The starting design is a 67-residue minibinder that lays two helices against a bacterial NlpC/P60 domain-containing protein. Every structure and outcome described here is computed, not measured.

Target sequence: MGGMLLIVMWCVTGAGCVPRTTRTPQRDALVEEIRRFKGTPYLYGGSTPKGTDCSGFTMTVLKRFGVKLPHSASKQFKMGRSVSRRNLKMGDLVFFRRGRKGSINHVGIYLWDGKMVHASSSRGVIVVKWEGNIYYEHRYAGARRIIDF

Starting binder sequence: GQASAWTAADNREERRLEAMIERLLRRLLETRRRGSGRSAAESRRLERQIDALYDRLERLQNKRKQP

Co-folded model of the target and the binder:
């Protein structure tokens, strides 16, 4: 029983992570591109599966879908359209402050069920359940939809 | 692969600071639920402590921005 939570956290992003009832070819392609970053360490200024930072990850993933993002979380926060918490969909960018009021310095890609994939400074590219987590909730700044998956 | 500027000890310290922030955030949430005038002063003290920890975390994380 104690290992059930860990199994969900380590699942391959293919058929094991995406709810099967919501699959489309475009969403499958997004998952496939995210999978290319499995195990990627955090590297400031990086944007490849050999090393990436938070905005480099989002920039490179969305680039495969014809989206050009700046390599800056705060600049990405100004793109696309604002999305309310209740309307979050797979592929929306979710943004966080780094402990200072008004400063956006972290971004991830929303998946489903309150989960996101992001380049964590301490753990590299990982999936986390951010909704309901006090650390992420306190820092949450909003979401942007650049492309509809 | 990782530059000599970021070590296993830095990883441990980062996780420690994040855990401390999380603990203080839980206390802040609890204090705000009580909703008294005394809890307002306590909340301000907790907020200052949390801000200080975020500053320490940011300084530590800035080591990754150095070659």

On the binder's first helix, E14 hydrogen-bonds to the target's S121 and S122, while I21, L25 and L29 cover a target helix bearing I134, Y135 and H138. On the second, Y54 sits between that helix and the target's R98–G99 loop. Farther along, Q61, R64 and K65 meet target loop residues S121, Y42 and Y44. Each round alters the working design, meaning the best so far.

Do R38A and D55S, at second-helix positions with no steady target contact, make a better binder? No, the two designs are predicted to be on par. The variant has no reliable pose, so its contacts cannot be interpreted, and the starting design stays.

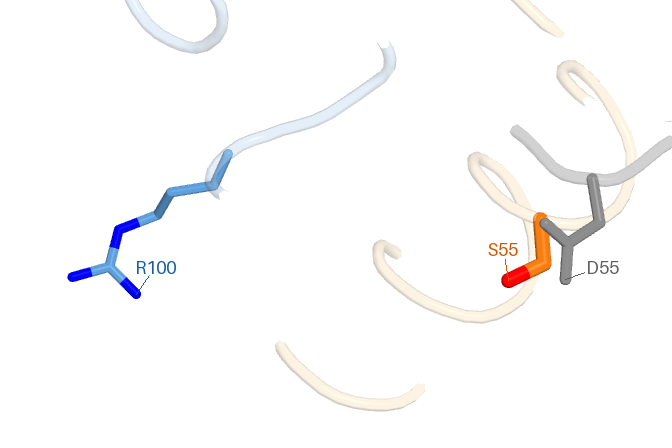
D55S is shown near target R100, with the old side chain in gray, the new one in orange and target residues in blue. Each close-up shows one of several predicted models, with close polar atoms joined by dashes; the text follows the consensus of the predictions, so the two can differ.

Binder Y54 packs against target R98, G99, Y135 and R139 and hydrogen-bonds to H138, while binder Q61 hydrogen-bonds to target S121. How do Y54M and Q61L together affect recognition? Predicted recognition suffers, and the pair is rejected. No dependable pose emerges. Losing the ring or either polar group could be responsible, but this round cannot separate them.

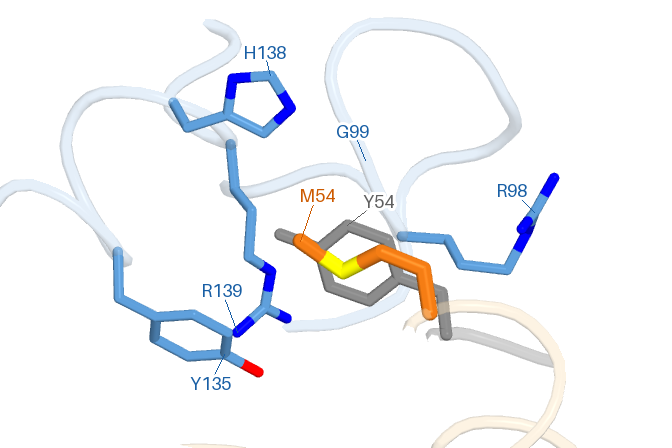
Y54M is shown with target R98, G99, Y135, H138 and R139.

On the second helix, D51 only grazes target G99. Should we expect D51E to boost binding? Yes, a boost is predicted, and E51 enters the working design. It makes no steady contact, so the reason is uncertain. Perhaps the longer side chain brings its negative charge nearer the target's arginine-rich loop.

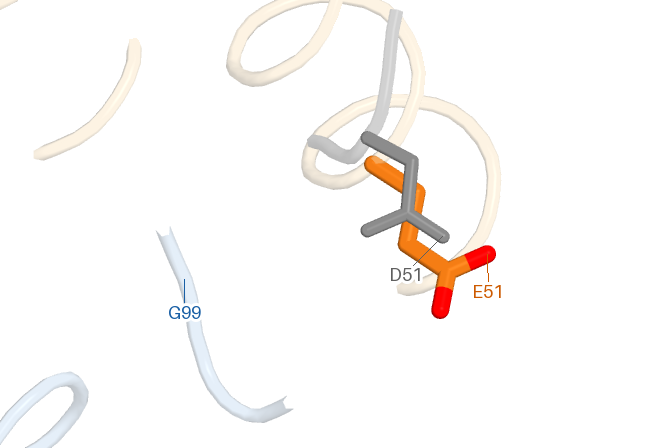
D51E is shown with target G99.

R15, on the first helix, rests against target S122. Does binding drop with R15Y? Yes, it drops in the prediction, so R15 stays. The variant cannot be placed with confidence. A broad, rigid ring may fit poorly beside this loop.

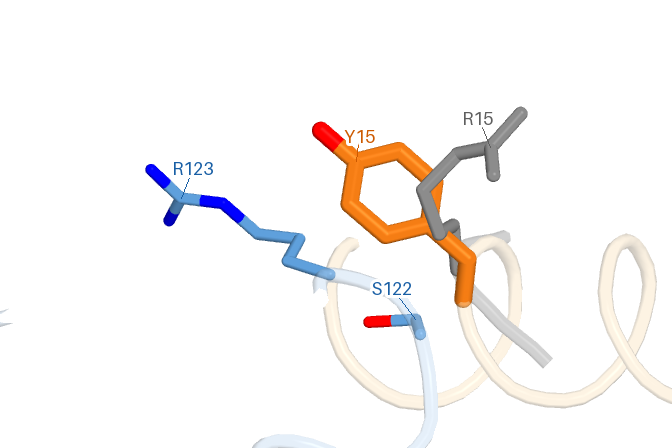
R15Y is shown with target S122 and R123.

Binder I21 packs against target Y135, and binder Q61 now just brushes target S121. Is the version with I21V and Q61Y a better binder? No, it is predicted to be poorer, and neither change is kept. Its pose is uncertain. Valine may cover less of Y135, or tyrosine may crowd the serine loop, but neither can be singled out.

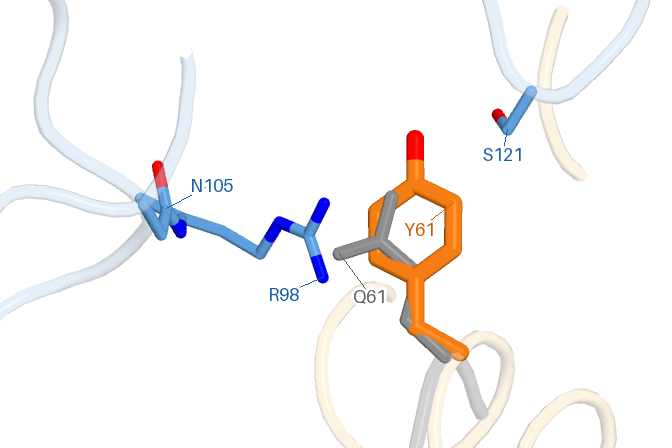
Q61Y is shown with target R98, N105 and S121.

Near the end of the second helix, R64 lies against target Y42 and hydrogen-bonds to the backbone of S121. What does R64K do to recognition? It looks essentially the same in the model, so R64 remains. Lysine, also long and positive, preserves both interactions and packs against S121 too. Elsewhere in this variant, binder R15 sits close to the like charge of target R123.

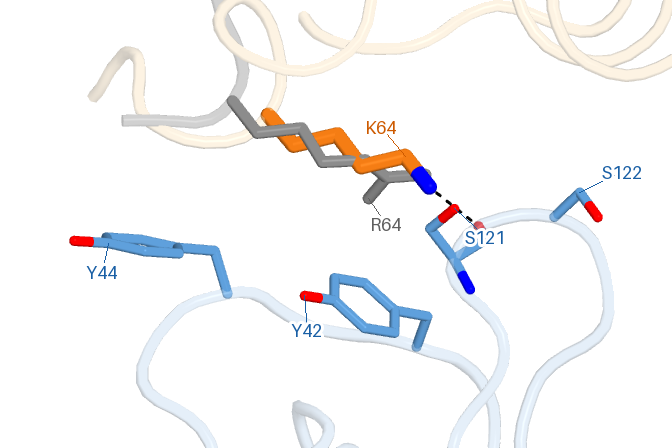
R64K is shown with target Y42, Y44, S121 and S122.

In the working design, Y54 contacts target R98, G99, H138 and R139, with a hydrogen bond to H138. Is Y54H likely to strengthen binding? No, expect a decline, which leaves Y54 in place. There is no trustworthy pose to inspect. Histidine's smaller, more polar ring probably fills the space between loop and helix less well.

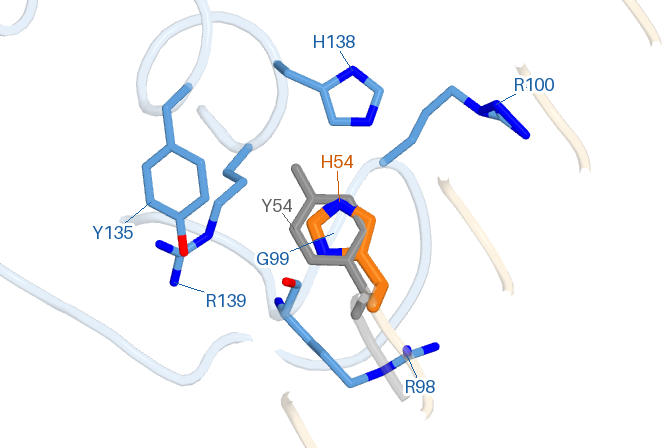
Y54H is shown with target R98, G99, R100, Y135, H138 and R139.

E22, on the first helix, makes only glancing contact with target N133 and I134. Does E22T weaken binding? No, predicted binding climbs, and T22 is carried forward. Threonine lightly touches target I134 and Y135, and binder E18 now packs against Y135. A short, uncharged side chain may let the helix settle better on this largely hydrophobic patch.

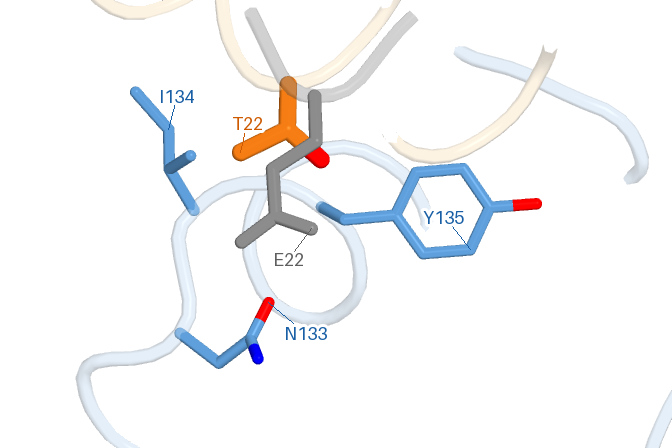
E22T is shown with target N133, I134 and Y135.

Binder E51 has no lasting contact with the target. Does E51Q give a better binder? No, the prediction is for a poorer one, so E51 stays. Glutamine makes no steady contact either. It is similar in size but neutral, which suggests that the charge helps at a distance, perhaps by attracting target R100. Aspartate's earlier showing implies that reach matters too.

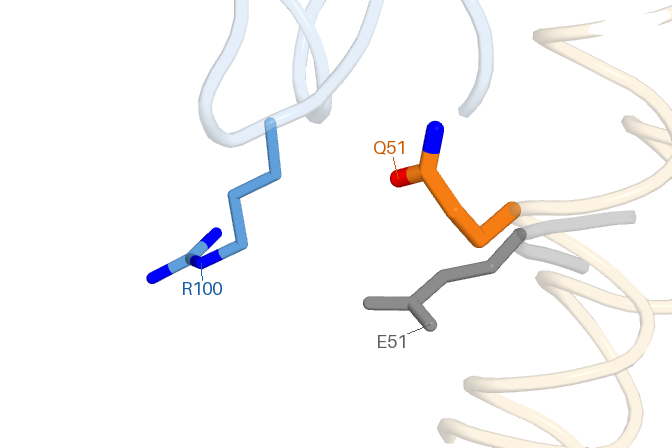
E51Q is shown with target R100.

Binder R15 packs against target S122, with its positive charge near that of target R123. How does recognition respond to R15I? It improves in the model, and I15 joins the working design. Isoleucine keeps the S122 contact and removes a likely repulsion. Tyrosine also removed the charge yet fared worse, so a compact shape probably matters as well.

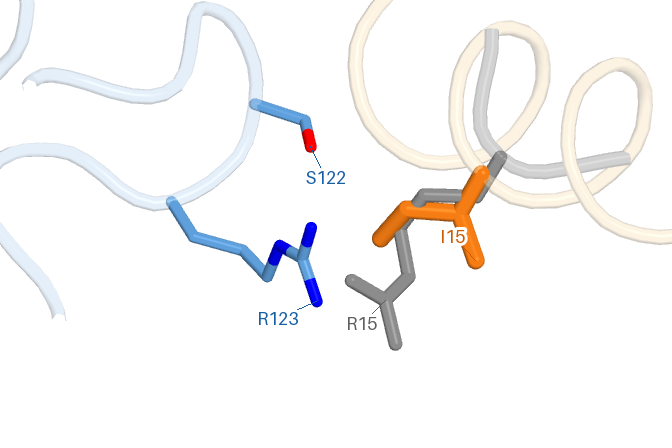
R15I is shown with target S122 and R123.

At the end of the second helix, K65 leans on target Y44. Should K65R boost binding? No, a decline is predicted, and K65 is retained. Arginine carries the same charge and still packs against Y44, so the contacts leave the loss unexplained.

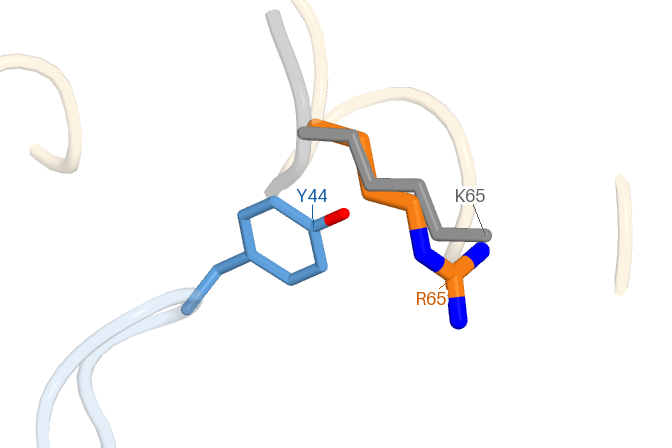
K65R is shown with target Y44.

R56, also on the second helix, has no steady partner on the target. Does binding fall with R56Q? No, it is expected to hold steady, and the working design is unchanged. Glutamine likewise stays clear of the target, which probably explains why the lost charge matters little.

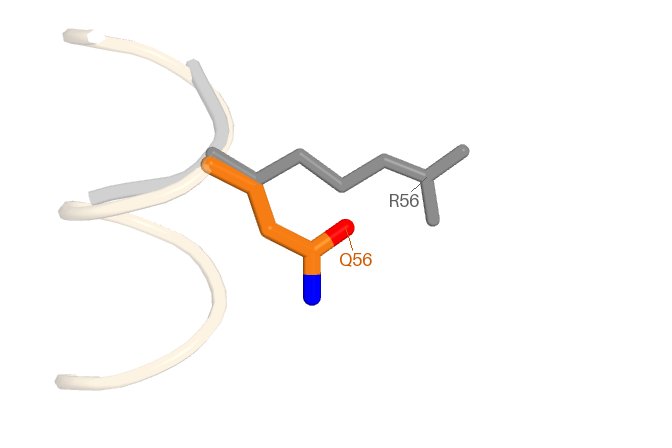
R56Q is shown with no target residue close enough to draw.

Binder E14 packs against target S121 and S122, hydrogen-bonding to the former and to the backbone of the latter. Binder Y54 still lies among target R98, G99, H138 and R139, hydrogen-bonded to H138. Do E14D and Y54F together make a better binder? Yes, this is predicted to be the better binder, and both changes are adopted.

The shorter D14 keeps the S121 hydrogen bond and the S122 packing but loses the backbone bond. F54 gives up the H138 hydrogen bond, retains the packing and adds target Y135. Binder Q61 also regains its hydrogen bond to target S121. Neither change can take the credit alone, though the result suggests that the ring at position 54 matters more than its hydroxyl.

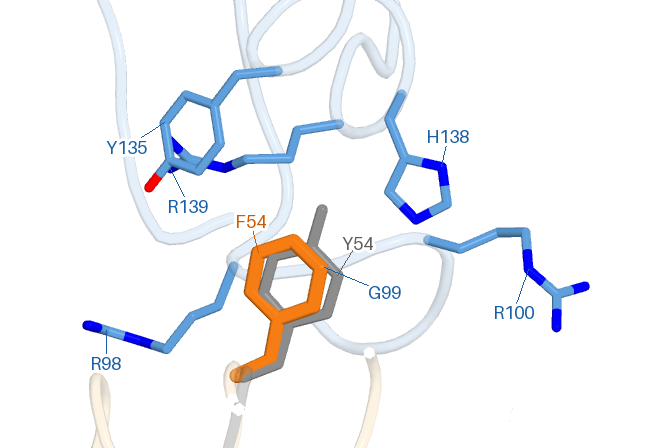
Y54F is shown with target R98, G99, R100, Y135, H138 and R139.

On the first helix, E18 forms a salt bridge with target R123 and packs against Y135. What is the effect of E18M on recognition? Modelled recognition suffers, so E18 stays. Methionine still reaches Y135 but cannot pair with R123, making the lost salt bridge the likely cause.

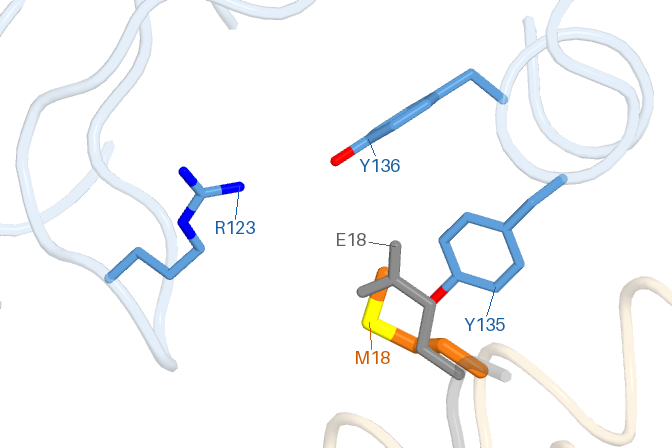
E18M is shown with target R123, Y135 and Y136.

Binder R38 and D55 still lack steady target contacts. Would R38A and D55S boost binding in the present working design? No, expect no change, and the pair is again left out. Neither new residue engages the target, consistent with both positions lying outside the interface.

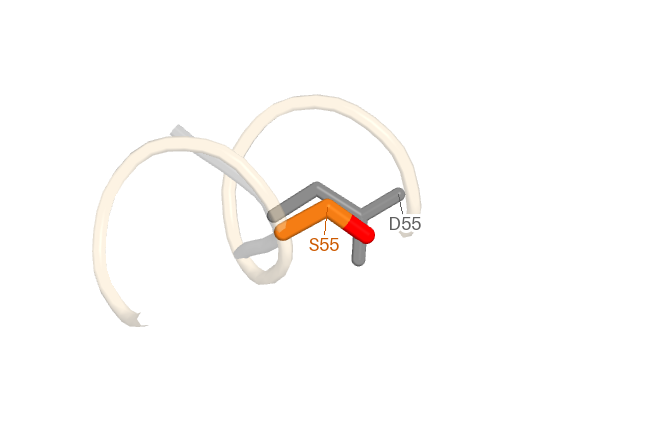
D55S is shown with no target residue close enough to draw.

Binder R64 continues to pack against target Y42 and hydrogen-bond to the S121 backbone. Does binding drop if R64K is made now? Yes, the prediction shows a drop, and R64 is kept. Lysine makes the same contacts, so they do not account for the difference. A change that looked neutral earlier can evidently rank lower once other positions have changed.

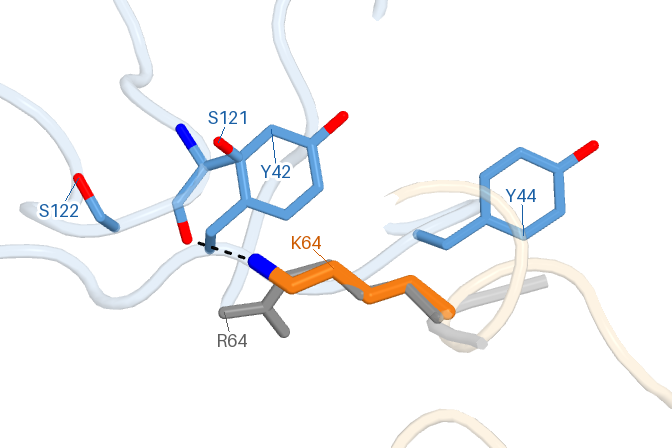
R64K is shown with target Y42, Y44, S121 and S122.

The best design overall carries E14D, R15I, E22T, D51E and Y54F. It is predicted to bind far better than the start, and its interface is modelled with confidence.

Final binder sequence: GQASAWTAADNREDIRLEAMITRLLRRLLETRRRGSGRSAAESRRLERQIEALFDRLERLQNKRKQP

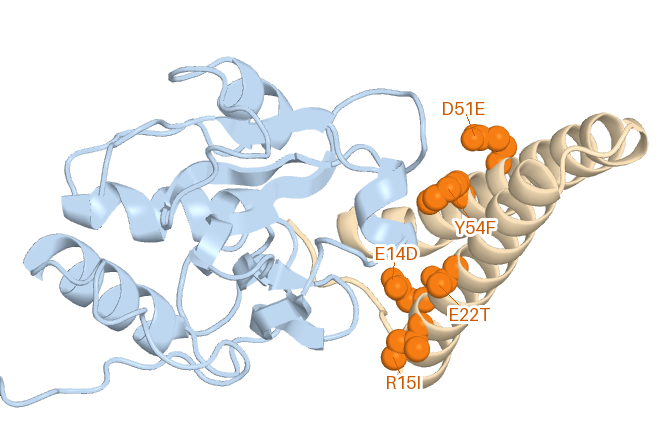
The final complex is shown with the target in pale blue, the binder in pale orange and the side chains that differ from the start as orange spheres.

Against this target, the predictions favor a hydrophobic face, here binder I21, L25 and L29, over target I134, Y135 and H138, with a small neutral residue at binder position 22. They favor a six-membered aromatic ring at position 54, between that target helix and the R98–G99 loop. Near the target's arginines, they prefer glutamate at binder position 18, which pairs with R123, and at 51, which may act at a distance.

Around target S121 and S122, the favored design offers hydrogen bonds from binder N11, D14, Q61 and R64, plus a compact hydrophobic side chain at 15. Q61 also hydrogen-bonds to target R98, while binder R64 and K65 cover target Y42 and Y44. Binder positions 38, 55 and 56 appear to matter little.

The predictions argue against arginine or tyrosine at binder position 15, neutral replacements at 18 or 51, histidine at 54, and exchanging arginine and lysine at 64 or 65. Y54M with Q61L and I21V with Q61Y are also disfavored, though only as pairs.